# A nanobody against the Trm112p-like protein from Sar

## The starting design

The starting design was a 118-residue nanobody that met its target, the Trm112p-like protein from Sar, with all three CDR loops and part of its framework.

Target sequence: MRLLTHNLLMCNRKQCTGGFPLRIVLDTDIDKDAQSVEESEFRPEFIQHLLPKLDWEALYKTAQELNLSPGVPPSYSEEDKKDENFLRAVHDVVMDVHILEGKLVCPNCNREYPVSKGIPNMLLTNDEV

Starting nanobody: EVQLVESGGGLVQPGGSLRLSCAASDYLSNLFLVGWYRQAPGKGREFVAAILFNGLTIYADSVKGRFTISRDNSKNTVYLQMNSLRAEDTAVYYCAAEGKSGGSVTYWGQGTQVTVSS

Computed backbone of the complex, before any changes:
């Protein structure tokens, strides 16, 4: 799961309000990596137009909790939107950082959504729908 | 490996409309994003529009308000509706896709020619 995917996910339960962002809990199993970096093609115009679609506060806090270096700044300006170095920093975080093994936990209702092989299972059971 | 096949290109007069199609060989639900890029003669490839796995759409400023990206999951197809076409829109249009998991490989179609001339 890309961190961009995480920024776009929220709790799927209808009764849940404020189920965003989902808390990332990495798998502590030493036999597999829970997080990876997978380099992708940098497309500055795509990143530039993506910026207003991101919840920036959630992205910043998530990057800090994952101890990403260099991560992203806590806020950005209109000048940053034209800065290729800033756009590369955003790309490196949202496109290239992947969560492979663990779970996403709703901060409101504690519903757990497993992540396995980089795929979040966001499906609800029949009794939840 | 995902194969992408573009169709719907052609010759059209200024102010006209075309709809491009991108048929994917995999379920759209397995794709992170599908996008349209274009390349005019002697220019670099430029971003046109993208649709993400959750239906979020992104447009370049040059096409915003004139072009609409959409998808039909039952047909594994992404569309680009192009209205109010201008001479500047003349290019080869490419469909591109990225998977949700594993590697950051971009899959490209072979392109479809769009020509806007009187």

Numbering is sequential along each chain, not by an antibody scheme. All structures were computed, so every effect on binding is a prediction and not a measurement.

The binder's Leu33, Phe47, Ala50 and Ile58 gathered around target Phe46, while Phe53 and Leu56 covered target Leu8. In CDR3, Glu98 formed salt bridges with target Arg2 and Arg43. Each design below made replacements in the binder's baseline, the best sequence up to that point.

## Gly99Leu and Gly102Arg

In CDR3, Gly99 made a backbone hydrogen bond to target Arg2, and Gly102 grazed target Glu38. The variant was a keeper, predicted to bind better, and became the baseline. Leu99 retained the backbone bond, while Arg102 formed a salt bridge with target Glu38 and reached target Leu100. Charge pairing may have helped, as may a stiffer loop with fewer glycines.

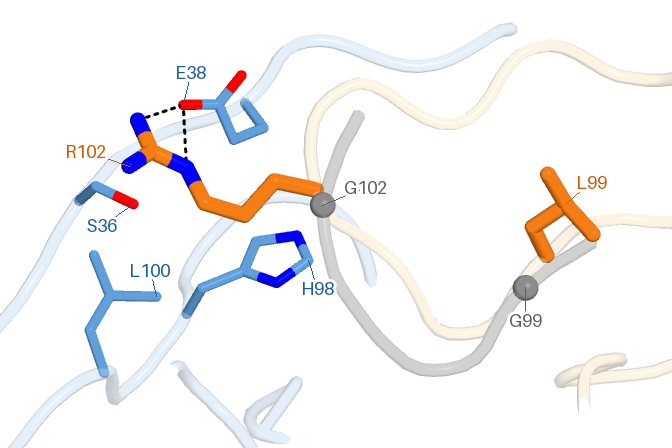
Gly102Arg and Gly99Leu near target Glu38, His98 and Leu100, with old side chains gray, new ones orange and target residues blue. In every panel, a dashed line is a polar contact in that particular model; some don't hold up in repeat predictions, and the text doesn't count them.

## Phe32Tyr and Arg102Tyr

Phe32 in CDR1 lay against target Arg2, Leu4 and Met95; Arg102 paired with target Glu38. With these replacements, the modeled association seemed to hold, and the baseline stayed. Tyr32 traded Met95 for a hydrogen bond to target Thr5, Tyr102 found no lasting partner, and Leu99 lost its backbone bond. Either the new bond compensated or the salt bridge mattered little.

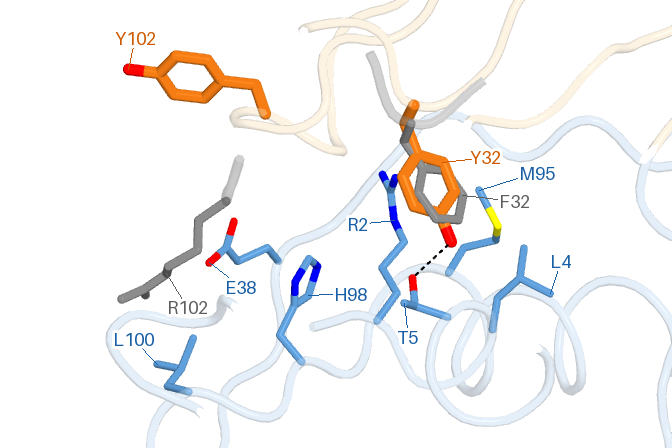
Phe32Tyr and Arg102Tyr with target Arg2, Thr5, Glu38 and Met95.

## Leu33Gln and Leu99Lys

Leu33 in CDR1 rested on target Phe46, and Leu99 bonded to target Arg2 through its backbone. Predicted affinity held steady, leaving the baseline in place. Gln33 and Lys99 preserved both interactions, and binder Asp61 gained hydrogen bonds to target His49. Glutamine can probably cover the ring much as leucine does, and a backbone bond needs no particular side chain.

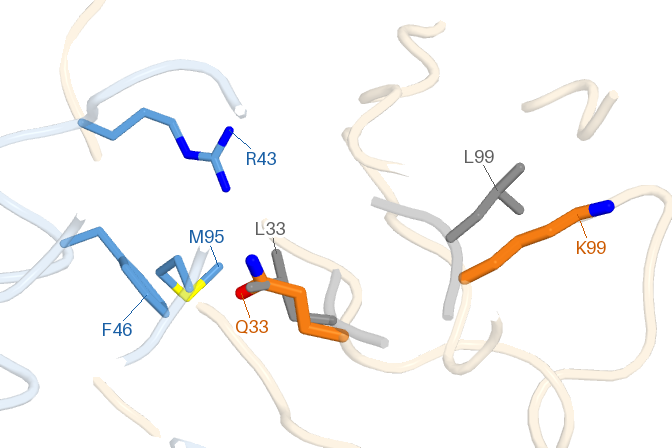
Leu33Gln and Leu99Lys with target Arg43, Phe46 and Met95.

## Leu33Asp and Ser104Thr

Leu33 contacted target Phe46, while Ser104 in CDR3 skimmed target Glu39 and Ser40. The computed verdict was strongly destabilizing for binding, and the design was dropped. Asp33 left Phe46 and only brushed target Leu4; Thr104 leaned on target Glu38. A short, charged side chain probably suited this hydrophobic spot poorly, though threonine may have contributed.

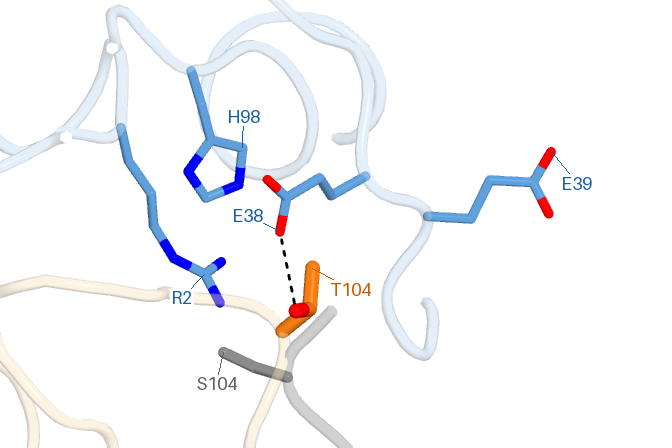
Ser104Thr with target Arg2, Glu38, Glu39 and His98.

## Leu33Tyr and Ser104Pro

The same residues, Leu33 on target Phe46 and Ser104 beside target Glu39 and Ser40, became tyrosine and proline. This was expected to weaken the complex and was not kept. Tyr33 gave up Phe46 for a faint contact with target Arg43, Pro104 met target Ser40, and Leu99 lost its backbone bond. Tyrosine may have been too large, or proline may have distorted CDR3.

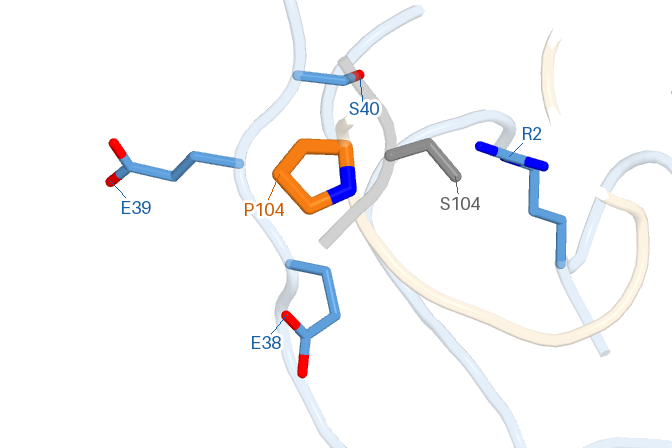
Ser104Pro with target Arg2, Glu38, Glu39 and Ser40.

## Tyr59Trp and Ser104His

Tyr59 in CDR2 had marginal contact with target His49, as Ser104 did with target Glu39 and Ser40. In the model, the variant seemed to bind far less strongly than the baseline and was discarded. Trp59 remained peripheral, while His104 pressed against target Glu38 and His98. The contacts did not explain the loss, although every replacement of Ser104 had accompanied a decline.

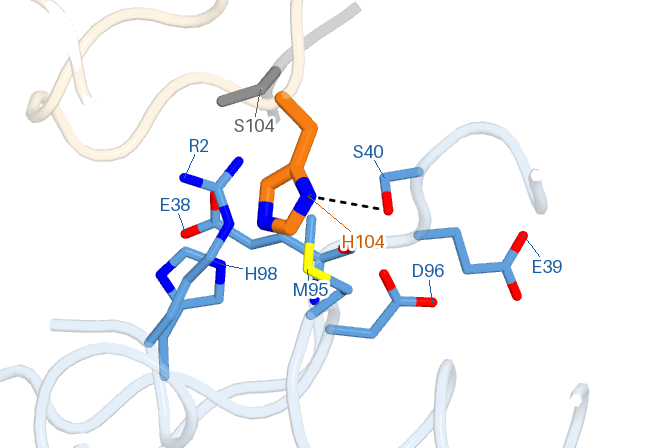
Ser104His with target Glu38, Glu39, Ser40 and His98.

## Asn54His and Thr106Ser

Asn54 in CDR2 brushed target Leu8. Thr106 in CDR3 both lay against target Arg43 and hydrogen-bonded to it. The variant was one to drop, with much worse predicted binding. His54 still only brushed Leu8, and Ser106 kept the bond without the packing. Threonine's methyl group may have mattered, but histidine could equally have been responsible.

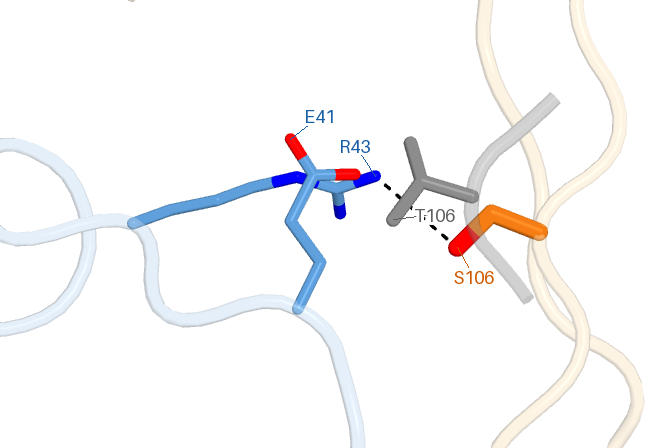
Thr106Ser with target Glu41 and Arg43.

## Leu33Gly and Phe53Asn

Leu33 covered target Phe46, and Phe53 in CDR2 covered target Thr5 and Leu8. The modeled association deteriorated, so the baseline stood. Neither new residue held a contact, and binder Phe32 and Leu99 lost their links to target Met95 and Arg2, respectively. Reduced hydrophobic burial was the likely cause.

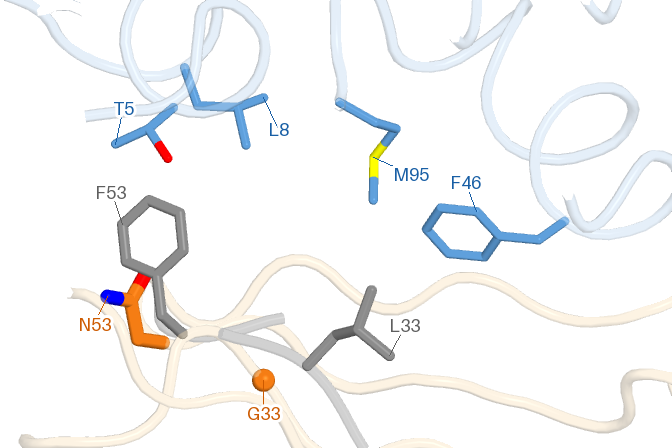
Phe53Asn and Leu33Gly with target Thr5, Leu8, Phe46 and Met95.

## Thr57Asp and Thr106Val

Thr57 in CDR2 sat at the edge of target Lys53, and Thr106 engaged target Arg43. Predicted affinity declined sharply, and neither replacement was retained. Asp57 formed no salt bridge, while Val106, lacking a hydroxyl, only skimmed target Glu41 and Arg43. Binder Tyr37 gained a hydrogen bond to Arg43, apparently too little to compensate.

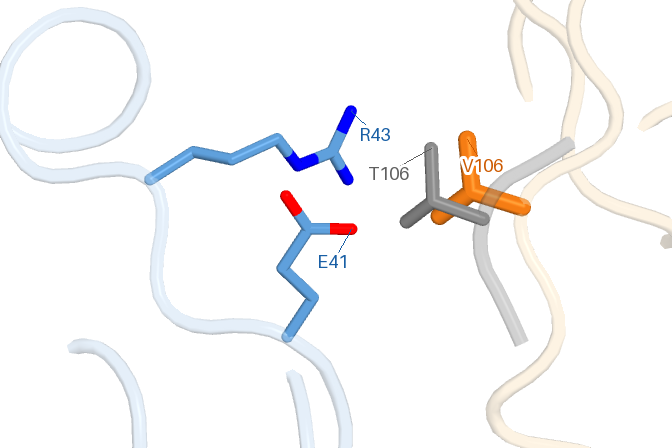
Thr106Val with target Glu41 and Arg43.

## Phe32Gln and Leu33Val

Phe32 lay against target Arg2, Leu4 and Met95, and Leu33 against target Phe46. The pair was computed to destabilize binding and was set aside. Gln32 exchanged that packing for a hydrogen bond to target Thr5, while Val33 stayed on Phe46. Binder Phe53, Ser101 and Gly103 gained contacts, but the exchange at position 32 may have cost more.

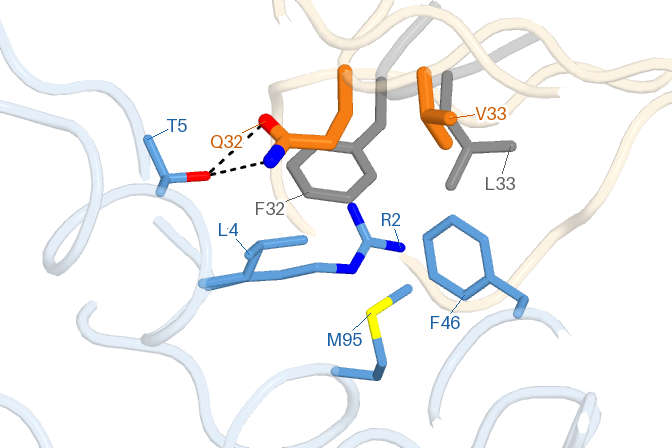
Phe32Gln and Leu33Val with target Arg2, Leu4, Thr5, Phe46 and Met95.

## Leu33Tyr and Thr106Ile

Leu33 rested on target Phe46, and Thr106 hydrogen-bonded to target Arg43. These replacements were expected to weaken the complex, and the baseline remained. Tyr33 again left Phe46, this time bonding to Arg43. Ile106 lay against target Glu41 and Arg43 with no hydrogen bond, and Leu99 lost its backbone bond. The new contacts probably could not repay those losses.

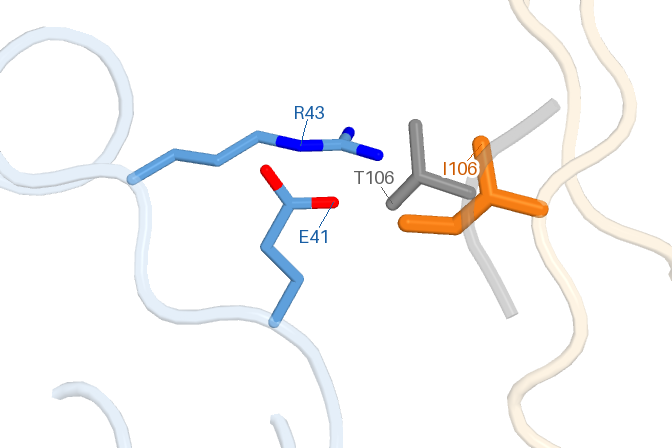
Thr106Ile with target Glu41 and Arg43.

## Asn54Asp and Lys100Ile

Asn54 lightly touched target Leu8, and Lys100 in CDR3 lightly touched target Arg2. The variant was predicted to bind far less strongly than the baseline and was dropped. Asp54 settled against Leu8 while binder Phe53 lost it; Ile100 merely grazed target Gly118. Setting a charge against leucine in place of an aromatic ring was plausibly costly.

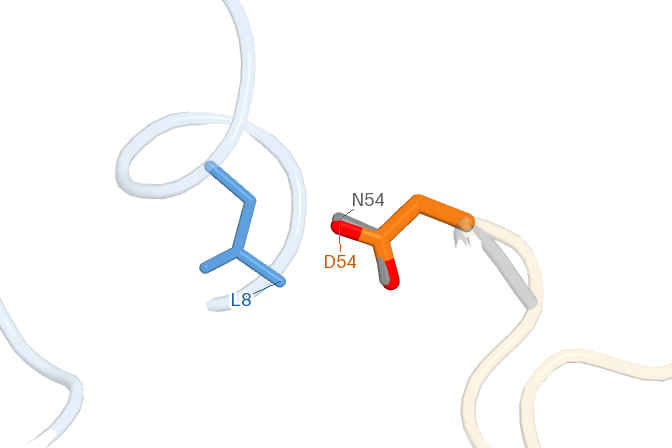
Asn54Asp with target Leu8.

## Glu98Asp and Lys100Met

Glu98 bridged target Arg2 and Arg43, with Lys100 close to Arg2. This variant was a keeper, with better predicted binding, and became the baseline. Asp98 kept only the Arg43 bridge, and Met100 lightly touched target Arg2, Thr5 and Gly118. Binder Phe32, Tyr37 and Phe53 gained contacts with target Thr5, Arg43 and Leu9, respectively. Removing a positive charge near Arg2 may have helped, though that alone had not sufficed in the Ile100 design.

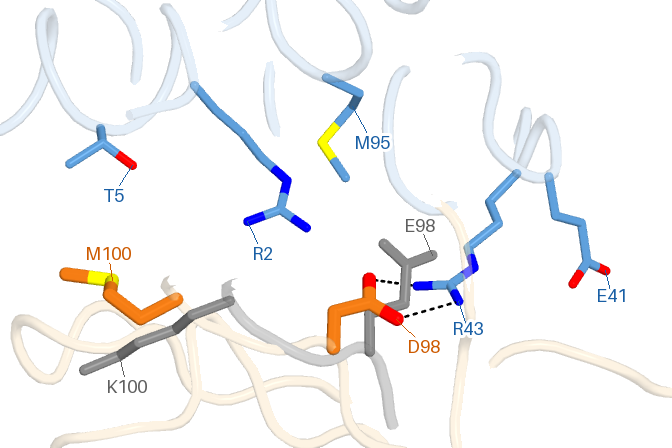
Glu98Asp and Lys100Met with target Arg2, Thr5 and Arg43.

## Leu56Glu and Asp98Trp

Leu56 in CDR2 contacted target Leu8 and Lys53, and Asp98 paired with target Arg43. The modeled association deteriorated severely, and the design was discarded. Glu56 gained a salt bridge to Lys53 but left Leu8; Trp98 lay against target Arg43 and Met95 without neutralizing the arginine. Binder Ala50 and Leu52 came off target Phe46, suggesting that the bulky ring disturbed the hydrophobic center.

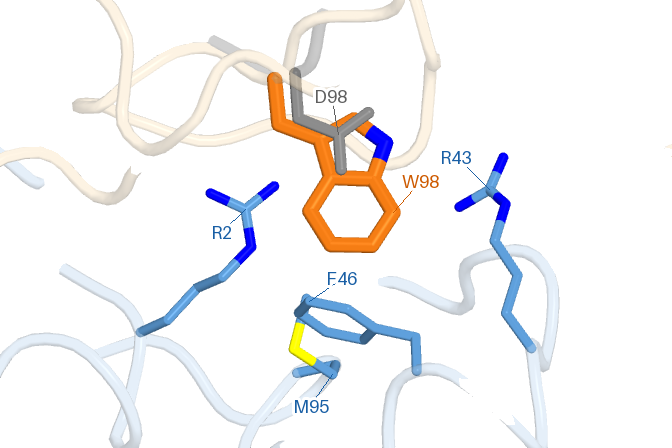
Asp98Trp with target Arg2, Arg43, Phe46 and Met95.

## Tyr59His and Met100Trp

Tyr59 grazed target His49, and Met100 skimmed target Arg2, Thr5 and Gly118. Predicted affinity declined, so the baseline was unchanged. His59 stayed peripheral, and Trp100 lodged against target Thr5 and Pro120. Binder Leu52, Asn54 and Ser101 all lost contacts, so tryptophan may have made room at their expense.

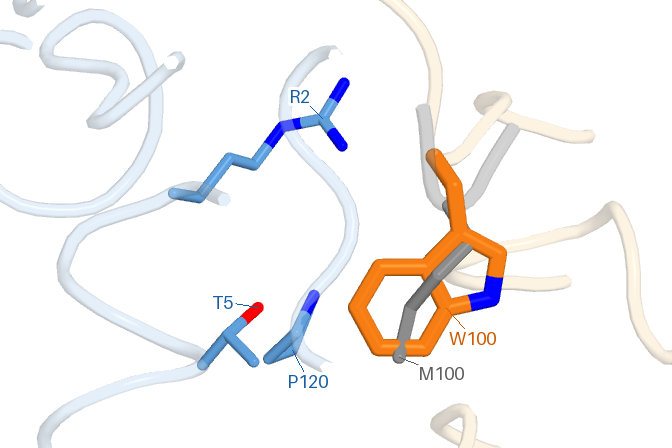
Met100Trp with target Arg2, Thr5 and Pro120.

## Phe53Pro and Ile58Phe

In CDR2, Phe53 covered target Thr5, Leu8 and Leu9, and Ile58 met target Phe46, His49, Leu50 and Lys53. The computed verdict was strongly destabilizing, and the pair was dropped. Phe58 kept the same partners, but Pro53 had none, and binder Phe32, Leu52 and Asn54 lost contacts. Removing the ring at 53 and constraining the loop probably hurt, although crowding at 58 remained possible.

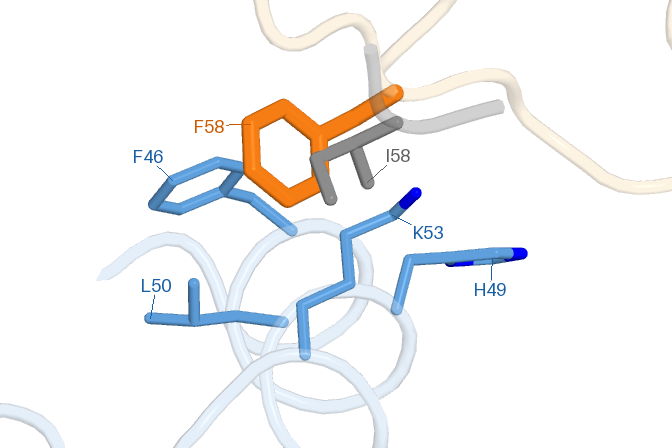
Ile58Phe with target Phe46, His49, Leu50 and Lys53.

## Phe32Ser and Leu33Val

Phe32 lay against target Arg2, Leu4, Thr5 and Met95, and Leu33 against target Phe46. The replacements were expected to strengthen the complex, and both were adopted. Ser32 hydrogen-bonded to Arg2, and Val33 stayed on Phe46. Binder Phe47 gained a backbone bond to target Glu45 and contact with target His49, Leu52 moved from Phe46 to target Leu8, and Ile58 left Phe46. Smaller side chains may have let the binder reseat. The earlier Gln32 and Val33 pair had fared worse, which pointed toward serine, but the baselines differed.

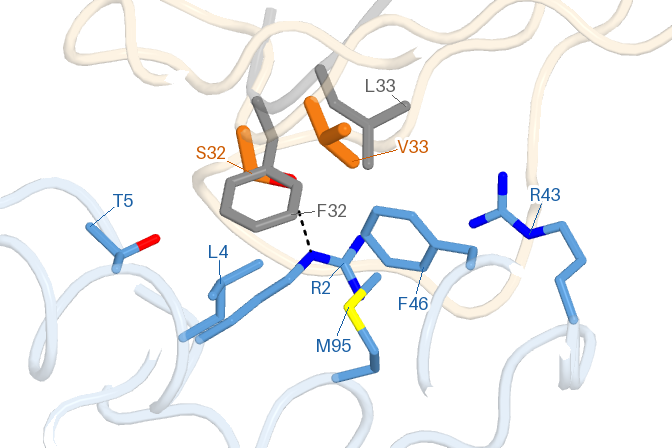
Phe32Ser and Leu33Val with target Arg2, Leu4, Thr5, Phe46 and Met95.

## The final design and what the target favors

That last design was the best overall, with a confidently modeled interface and far better predicted binding than the start. It carried Phe32Ser, Leu33Val, Glu98Asp, Gly99Leu, Lys100Met and Gly102Arg.

Final nanobody: EVQLVESGGGLVQPGGSLRLSCAASDYLSNLSVVGWYRQAPGKGREFVAAILFNGLTIYADSVKGRFTISRDNSKNTVYLQMNSLRAEDTAVYYCAADLMSRGSVTYWGQGTQVTVSS

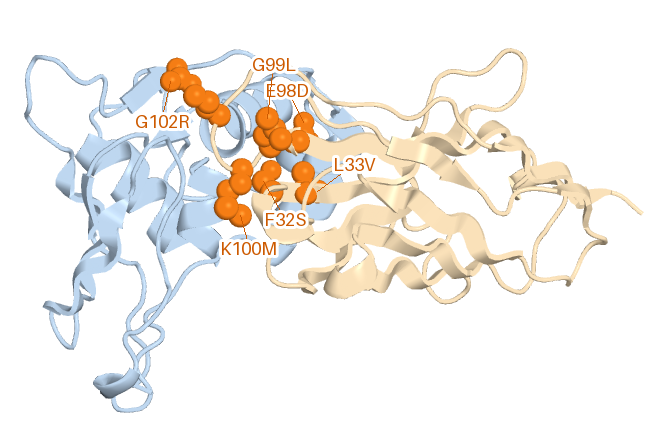
The final complex, with the target pale blue, the binder pale orange and side chains that differ from the start as orange spheres.

Replacements always came in pairs, so single-position preferences remained inferences. The predictions favored hydrophobic cover for target Phe46, from a modest side chain at binder position 33 alongside Phe47 and Ala50. They also favored binder Phe53 over target Thr5, Leu8 and Leu9, with Leu56 and Ile58 along the helix bearing target Lys53.

Around target Arg43, they favored an acid at binder position 98 and threonine at 106, which offers both a hydroxyl and a methyl. Target Arg2 took hydrogen bonds from binder Ser32 and the backbone at 99. Flexible, uncharged methionine suited position 100, and Arg102 complemented target Glu38, though that bridge appeared replaceable.

The predictions argued against aspartate, glycine or tyrosine at binder position 33, acids beside target Leu8, tryptophan at 98 or 100, and losing Phe53. They also favored leaving binder Asn54, Tyr59 and Ser104 alone despite their modest contacts.